Antibody Fv designs against a Streptomyces carrier domain-containing protein

The target was a carrier domain-containing protein from Streptomyces: MRHTDDGPAAPTAALEDLVRERLAERVGRDLARSITREDKFFELGIDSLDIVTVLATLERECAVERIADGELWDVADSVGALVRHLSEHGRLPGEAR

The starting Fv, numbered sequentially along each chain, was: VH: EVQLVESGGGLVQPGGSLRLSCAASGFTLSEYVMSWVRQAPGKGLEWVSLIKIKGTTYYADSVKGRFIISRDNSKNTLYLQMNSLRAEDTAVYYCARVTFLKGLDVWGQGTTVTVSS VL: DIQLTQSPSFLSASVGDRVTITCRASQGINKDLAWYQQKPGKAPKLLIYGASNLESGVPSRFSGSGSGTEFKLTISSLQPEDFATYYCQQNYDRYRITFGQGTRLEIK

Folding the sequences together gives this model.
């Protein structure tokens, strides 16, 4: 289990790349690439409007039902929280069946 | 036509208890973080408590241990149980919907609590 | 707790004036600041969120600015219906909401 290209990690990694791409469009490539999965967005100066905008795009692209506002308090917390939510409720672009 | 309507205010003696209700209409209360905010006569707004959709609760230091926020999703209603009331708890109590982007975007009309001997 | 201090506490102005109310935070709060208007006997009403975004239905004469520790609410041409008390509120610490002490605006 030293290398993790297989199984659930591969879809999660693709989702993480997508999340970072959409973040980069709002907050710049350097910040989007340097954020750890656990870093809190608000501690890094990423404001609520940026996160909501990114989420709206990801919801559409991953065919995820609209996140209830009260769920945003946990889901819109970090890259890891976003990826976890998308992996549980969505699909990668182009995987529609 | 999103609305919040508080009730249950009244006159109570120090050390007494009172339960406030806030009926929500036009939206599903269980989809939002909900909060209580109070305003003493002639004073500013003071946050009291909030409850997250999964039930985690937060309180201002001034009320912690005495007040209990709760909700009944089947009745679309928020509650504030106020125990060990003190004169400084005298205020208009508002319930409010809290949104991630905007903060407290919907407020009720308030219900008045008077704590007096 | 994040303290918010408004200035001035009281302001008297004439219809048509430009007025500015300042809110200062005890620490940096990004742009996580909202402004509310409260008229006598009424609940507060959201005016501005995220420091500068106007809530739906709020007249365009209201605007907000700032980030970090200093924020301003501006009314570009004061109207008689703008008599009210104005509050700032931070959502940076989303689990310990705090308000400024308020600014009472009276129309001459």
């Amino acid at each position: 289990m030293r290398h993790t290209d297989d199984g659930p990690a591969a879809p999660t990694a693709a989702l993480e790349d997508l999340v970072r791409e959409r973040l980069a469009e709002r907050v710049g490539r350097d910040l989007a690439r340097s954020i750890t999965r656990e870093d809190k967005f608000f501690e890094l100066g990423i404001d609520s409007l940026d996160i909501v905008t990114v989420l709206a795009t990801l919801e559409r692209e991953c065919a995820v039902e609209r996140i209830a506002d009260g769920e945003l308090w946990d889901v819109a917390d970090s890259v890891g929280a976003l990826v976890r939510h998308l992996s549980e409720h969505g699909r990668l672009p182009g995987e529609a069946r | 036509e999103v609305q919040l309507v508080e009730s249950g205010g009244g006159l109570v003696q120090p050390g007494g208890s009172l339960r406030l209700s806030c009926a929500a209409s036009g939206f599903t209360l269980s989809e939002y973080v909900m909060s209580w905010v109070r305003q003493a006569p002639g004073k500013g707004l003071e946050w009291v408590s909030l409850i997250k959709i999964k039930g985690t609760t937060y309180y201002a230091d001034s009320v912690k241990g005495r007040f209990i926020i709760s909700r009944d999703n089947s009745k679309n209603t928020l509650y504030l149980q106020m125990n060990s009331l003190r004169a400084e708890d005298t205020a208009v109590y508002y319930c409010a919907r809290v949104t991630f982007l905007k903060g407290l975007d919907v407020w009720g009309q308030g219900t008045t609590v008077t704590v007096s001997s | 707790d994040i303290q918010l201090t408004q200035s001035p506490s009281f302001l008297s102005a004439s219809v048509g004036d430009r007025v500015t109310i300042t809110c200062r935070a005890s620490q940096g709060i990004n742009k996580d600041l909202a402004w509310y208007q409260q008229k006598p006997g009424k609940a507060p009403k959201l005016l501005i969120y995220g420091a500068s975004n106007l809530e739906s239905g709020v007249p365009s004469r209201f605007s907000g600015s700032g980030s970090g520790t200093e924020f301003k609410l501006t009314i570009s041409s004061l109207q008689p219906e703008d008599f009210a008390t104005y509050y700032c509120q931070q959502n940076y610490d989303r689990y310990r909401i705090t308000f400024g002490q308020g600014t009472r605006l009276e129309i001459k």

All structures here were predicted by computer, and all outcomes were calculated from the modelled interface rather than measured.

The first design, heavy-chain V98W/F100Q, had far lower predicted affinity than its parent, the starting Fv. V98 had rested against target W73, while F100 had contacted target S48, V52, L72, W73 and A76 and made a backbone hydrogen bond to D69. The variant could not be placed reliably, perhaps because tryptophan crowded the site or polar glutamine could not replace the ring.

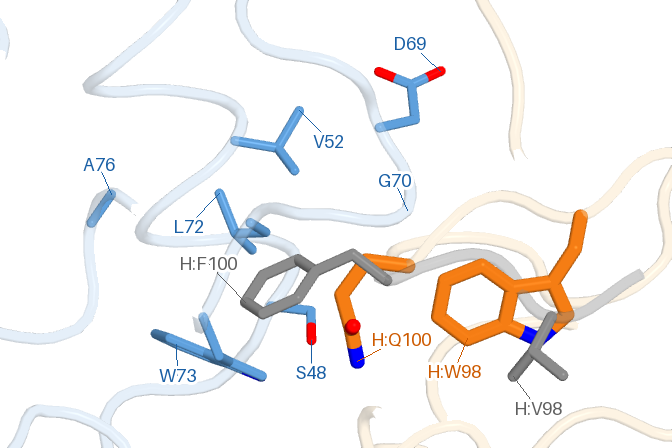
Heavy-chain V98W/F100Q, with old side chains gray, new ones orange, and target S48, V52, D69, G70, L72, W73 and A76 blue. Dashes in these pictures mark polar contacts in a single prediction; the text follows the consensus of the predictions, so the two can differ.

Heavy-chain I53R/light-chain Y92N also decreased predicted affinity sharply. I53 had lain against target G70 and E71, and Y92 against target F42. Both replacements were more polar and may have packed poorly, but there was no dependable model to show this.

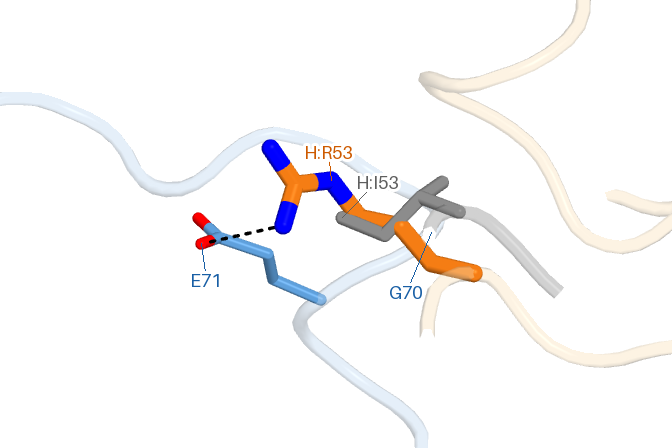
Heavy-chain I53R beside target G70 and E71.

With heavy-chain F100L/light-chain Y95H, predicted affinity was much lower. Leucine made backbone hydrogen bonds to target S48 and D69 but packed only against L72, and histidine lost the tyrosine's contact with target W73. Heavy-chain L101 also left target S48. Hydrogen bonds apparently could not make up for so much lost packing.

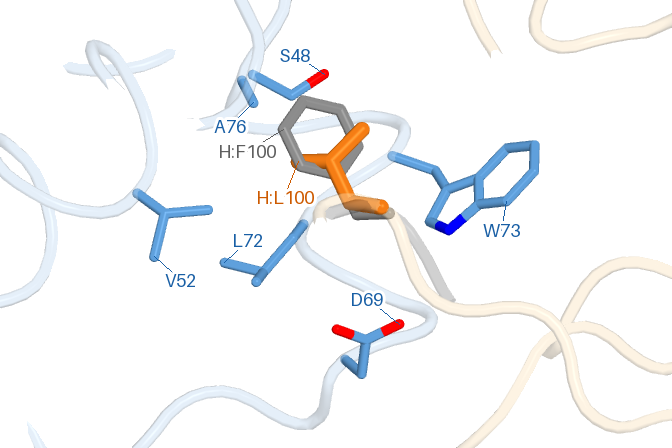
Heavy-chain F100L among target S48, V52, D69, L72, W73 and A76.

Heavy-chain V33W/T99K brought a large decrease in predicted affinity. V33 had touched target W73, and T99 target D69. Although lysine could in principle pair with that aspartate, no credible complex emerged; the larger side chains may not have fitted.

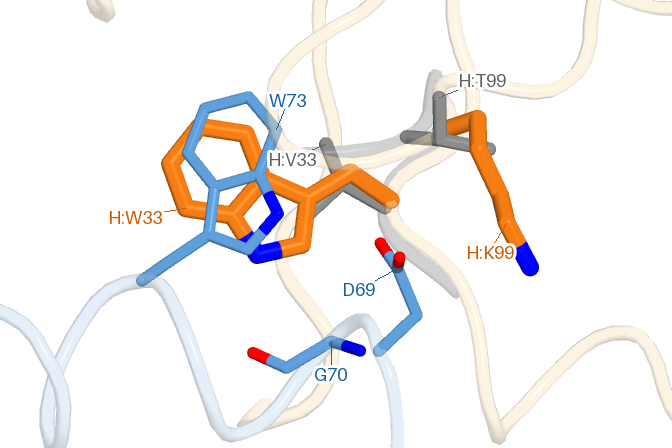
Heavy-chain V33W/T99K overlaid on the parent's pose, with target D69, G70 and W73.

Heavy-chain I53Y/light-chain Y92I left predicted affinity about the same, and the parent was kept. Tyrosine took over the contacts with target G70 and E71, and isoleucine that with target F42, suggesting that light-chain position 92 did not need an aromatic ring.

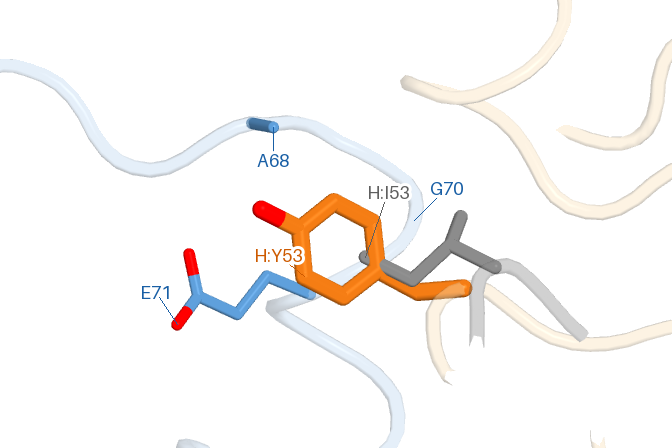
Heavy-chain I53Y near target A68, G70 and E71.

For heavy-chain E31R/F100S, predicted affinity was far lower. E31 had touched target A68 and shared a backbone hydrogen bond with G70. The variant had no trustworthy binding mode. Serine was probably too small to cover the surface under F100, although the charge reversal may also have mattered.

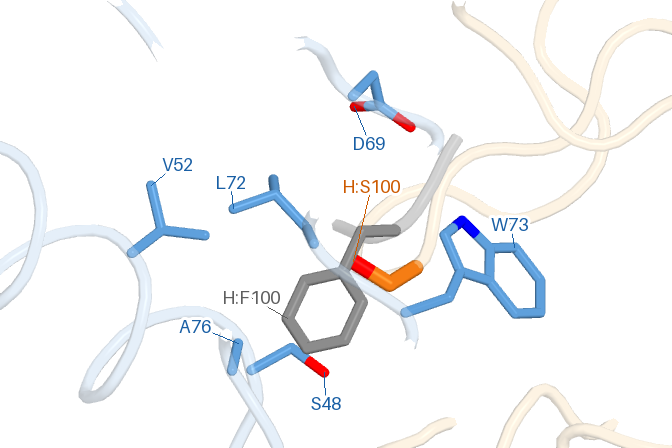
Heavy-chain F100S overlaid on the parent's pose, with target S48, V52, D69, L72, W73 and A76.

Heavy-chain I53V/light-chain N53T made little difference to predicted affinity and was not carried forward. The shorter valine still reached target G70 but not E71, and threonine gave up a glancing contact with target L49. Both lost contacts seemed dispensable.

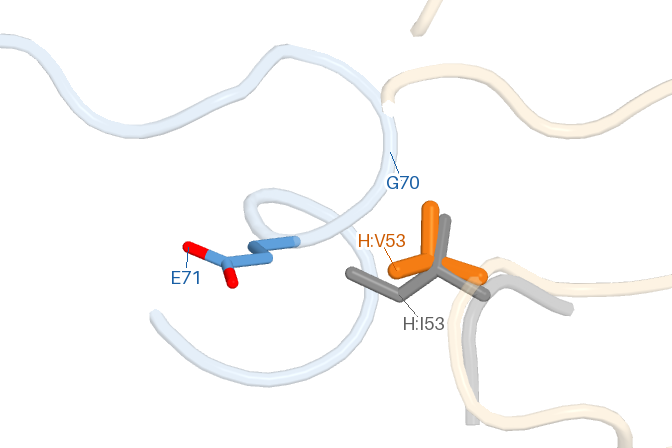
Heavy-chain I53V beside target G70 and E71.

Heavy-chain F100W/light-chain R94L decreased predicted affinity greatly. R94 had hydrogen-bonded to target S48 and leaned on W73. The new complex was too uncertain to interpret, but a leucine side chain cannot form that bond, and tryptophan may have been too bulky for the phenylalanine's place.

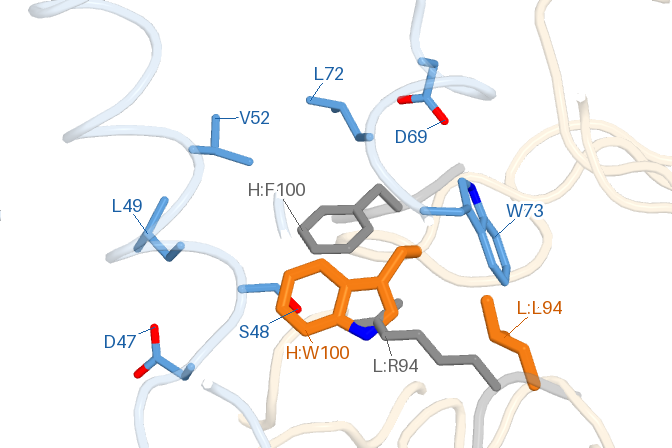
Heavy-chain F100W/light-chain R94L overlaid on the parent's pose, with target residues including S48, V52, L72 and W73.

Predicted affinity was also much lower for heavy-chain T99R/light-chain R94T. No reliable structure resulted. Arginine may have crowded the contact that T99 had made with target D69, or threonine may have been too short to reach target S48 and W73.

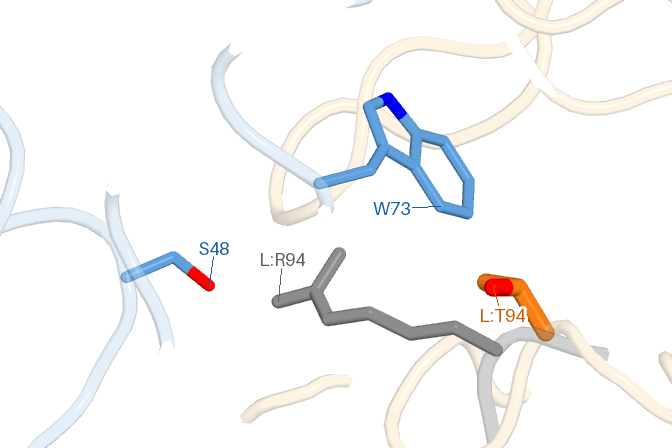
Light-chain R94T overlaid on the parent's pose, with target S48 and W73.

Light-chain Y92L/R94K increased predicted affinity, and this design became the parent. Leucine kept the contact with target F42 and added G45 and D47, while lysine, long and positive like arginine, preserved the hydrogen bond to target S48 and the packing against W73. Heavy-chain K52 also reached target W73. Light-chain N30 exchanged its bond to the target F42 backbone for contact with D47, and light-chain D32 came near that like-charged residue. Broader packing may have outweighed the repulsion, but neither substitution could be credited alone.

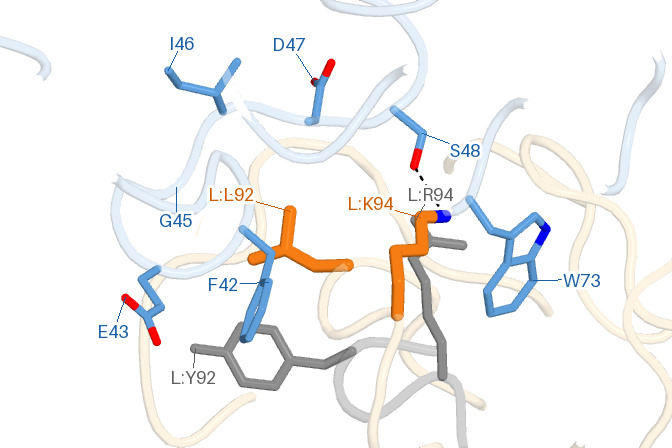
Light-chain Y92L/R94K with target residues including F42, G45, D47, S48 and W73.

With heavy-chain V33L/I53T, predicted affinity was essentially unchanged, so the parent stayed. Leucine touched target G70 as well as W73, and threonine retained target G70 and hydrogen-bonded to E71. Heavy-chain K54 gained a salt bridge to target E71, but losses elsewhere, including heavy-chain F100's contact with target A76, may have offset these gains.

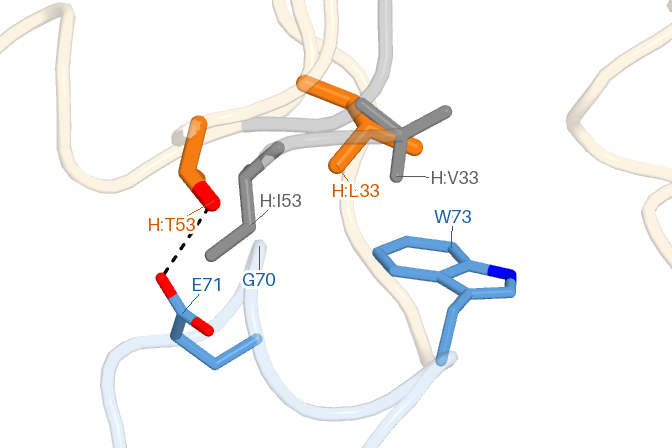
Heavy-chain V33L/I53T near target G70, E71 and W73.

Heavy-chain L50D/light-chain Y95G gave far lower predicted affinity. In this parent, L50 had no stable target contact, whereas Y95 lay against target K40 and F42 and hydrogen-bonded to D77. The variant's placement was uncertain. Glycine removed the side chain responsible for those contacts, and aspartate may have been unfavorable near an acidic target surface.

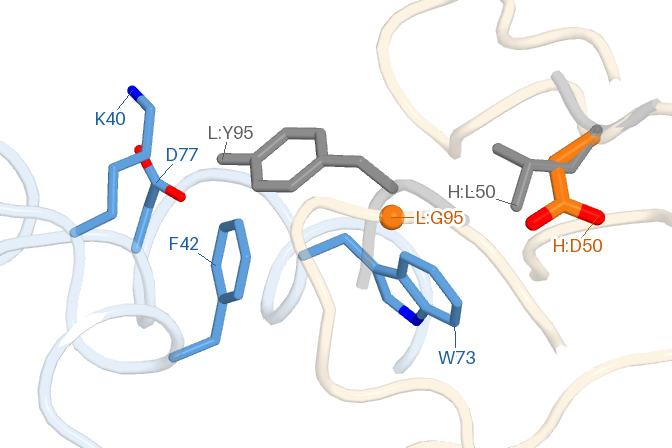
Heavy-chain L50D/light-chain Y95G overlaid on the parent's pose, with target K40, F42, W73 and D77.

After heavy-chain Y32G/V33I, predicted affinity decreased steeply. Y32 had packed against target D69, but glycine only grazed G70. Isoleucine contacted target G70 and W73, as the tolerated leucine had, so loss of the tyrosine was the likelier cause.

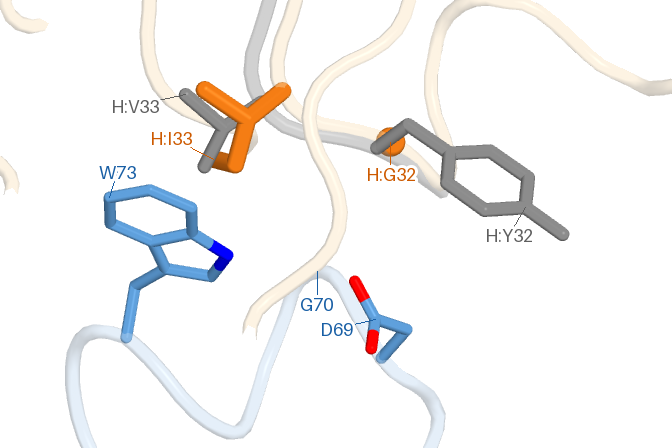
Heavy-chain Y32G/V33I with target D69, G70 and W73.

Heavy-chain K54R/light-chain D32E roughly matched the parent in predicted affinity and was set aside. Where lysine had only brushed target D74, arginine formed salt bridges to E71 and D74. Glutamate kept the hydrogen bonds to target S48 and avoided the close approach to D47. Lost contacts, such as that of heavy-chain K52 with target W73, may have cancelled the better charge pairing.

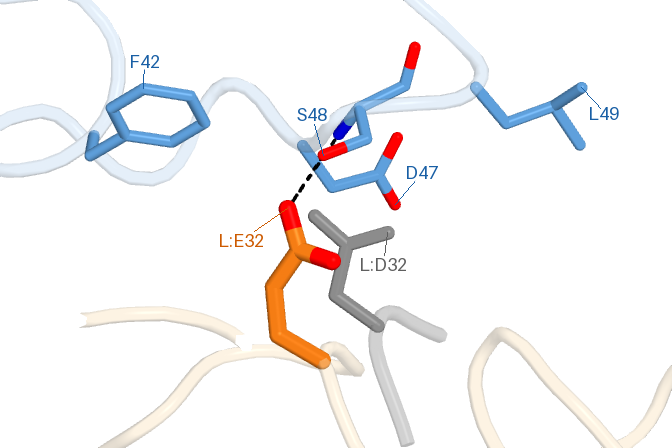
Light-chain D32E near target F42, D47, S48 and L49.

Light-chain D32T/D93R lowered predicted affinity. Threonine lost the packing against target D47 and S48 and both hydrogen bonds to S48, and arginine scarcely reached target F42, on which D93 had rested. Relieving the repulsion from target D47 apparently did not repay those losses.

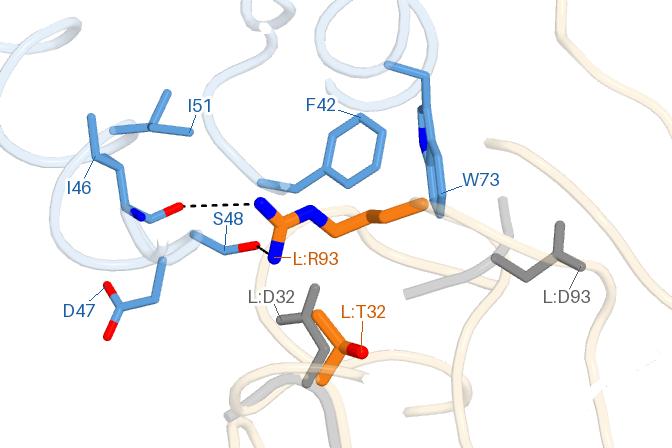
Light-chain D32T/D93R, with the parent overlaid on the new pose, near target F42, I46, D47, S48, I51 and W73.

Heavy-chain V98N/light-chain N53T had higher predicted affinity and replaced the parent. Asparagine packed against target W73 as valine had, and light-chain position 53 had no stable contact before or after. The visible changes lay elsewhere: heavy-chain L50 met target W73, and light-chain Y95 left target K40 and D77 to pack against W73 and hydrogen-bond to its backbone. Closer enclosure of the tryptophan plausibly explained the gain, although neither substitution was tested alone.

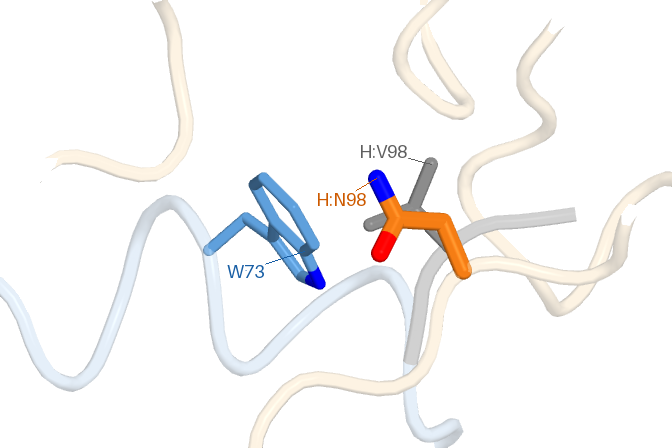
Heavy-chain V98N beside target W73.

Heavy-chain I53T/T57A produced no appreciable change in predicted affinity and was not retained. Threonine at position 53 touched target G70 but not E71, and position 57 made no lasting contact with either side chain. Both sites seemed tolerant of smaller residues.

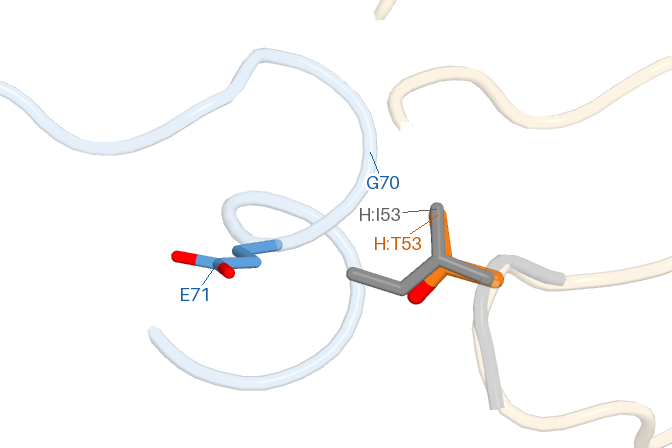
Heavy-chain I53T beside target G70 and E71.

With light-chain K94R/Y95F, predicted affinity decreased. Arginine kept the lysine's contacts with target S48 and W73. Phenylalanine still packed against target W73 but, lacking a hydroxyl, lost the hydrogen bond to its backbone. Light-chain K31 also lost a backbone hydrogen bond to target D47, and either loss could have contributed.

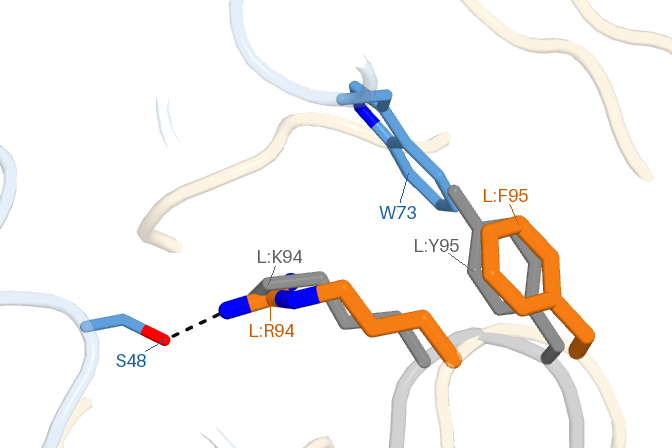
Light-chain K94R/Y95F with target S48 and W73.

The best design overall carried heavy-chain V98N and light-chain N53T/Y92L/R94K. Its interface was modelled with confidence, and its predicted affinity was higher than that of the starting Fv.

Its sequence was: VH: EVQLVESGGGLVQPGGSLRLSCAASGFTLSEYVMSWVRQAPGKGLEWVSLIKIKGTTYYADSVKGRFIISRDNSKNTLYLQMNSLRAEDTAVYYCARNTFLKGLDVWGQGTTVTVSS VL: DIQLTQSPSFLSASVGDRVTITCRASQGINKDLAWYQQKPGKAPKLLIYGASTLESGVPSRFSGSGSGTEFKLTISSLQPEDFATYYCQQNLDKYRITFGQGTRLEIK

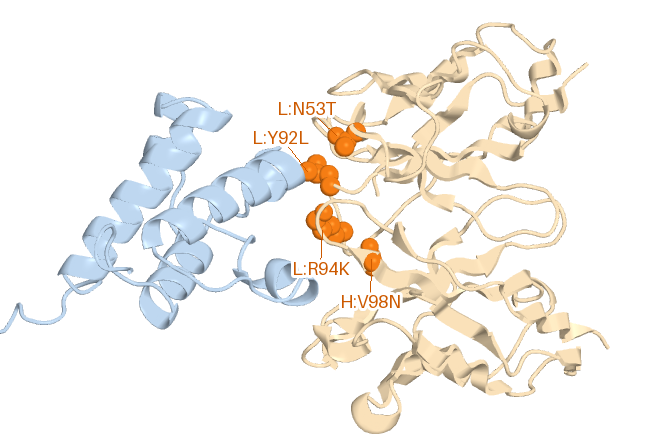
The whole final complex, with the target pale blue, the binder pale orange and side chains that differ from the start as orange spheres.

The predictions favored a binder that surrounded target W73 and hydrogen-bonded to target S48. Heavy-chain F100 touched both, and every design that replaced it fared much worse, though always with a second substitution present. Around the tryptophan, the favored residues were a modest aliphatic side chain at heavy-chain position 33, heavy-chain L50 and N98, and light-chain Y95 with its hydroxyl. Heavy-chain K52 added a salt bridge to target D74, and heavy-chain Y32 and T99 covered target D69. In the light chain, the predictions favored leucine at position 92 against target F42, with a long positive side chain at 94 and aspartate or glutamate at 32 to bond with target S48.

Heavy-chain position 53 accepted several uncharged residues, and extra salt bridges from heavy-chain position 54 came with no net predicted gain. Within the limits of paired substitutions, the changes to avoid were tryptophan at heavy-chain 33 or 98, long positive residues at heavy-chain 53 or 99, removal of the interface rings of heavy-chain Y32 and F100 or light-chain Y95, and loss of the hydrogen bonds to target S48.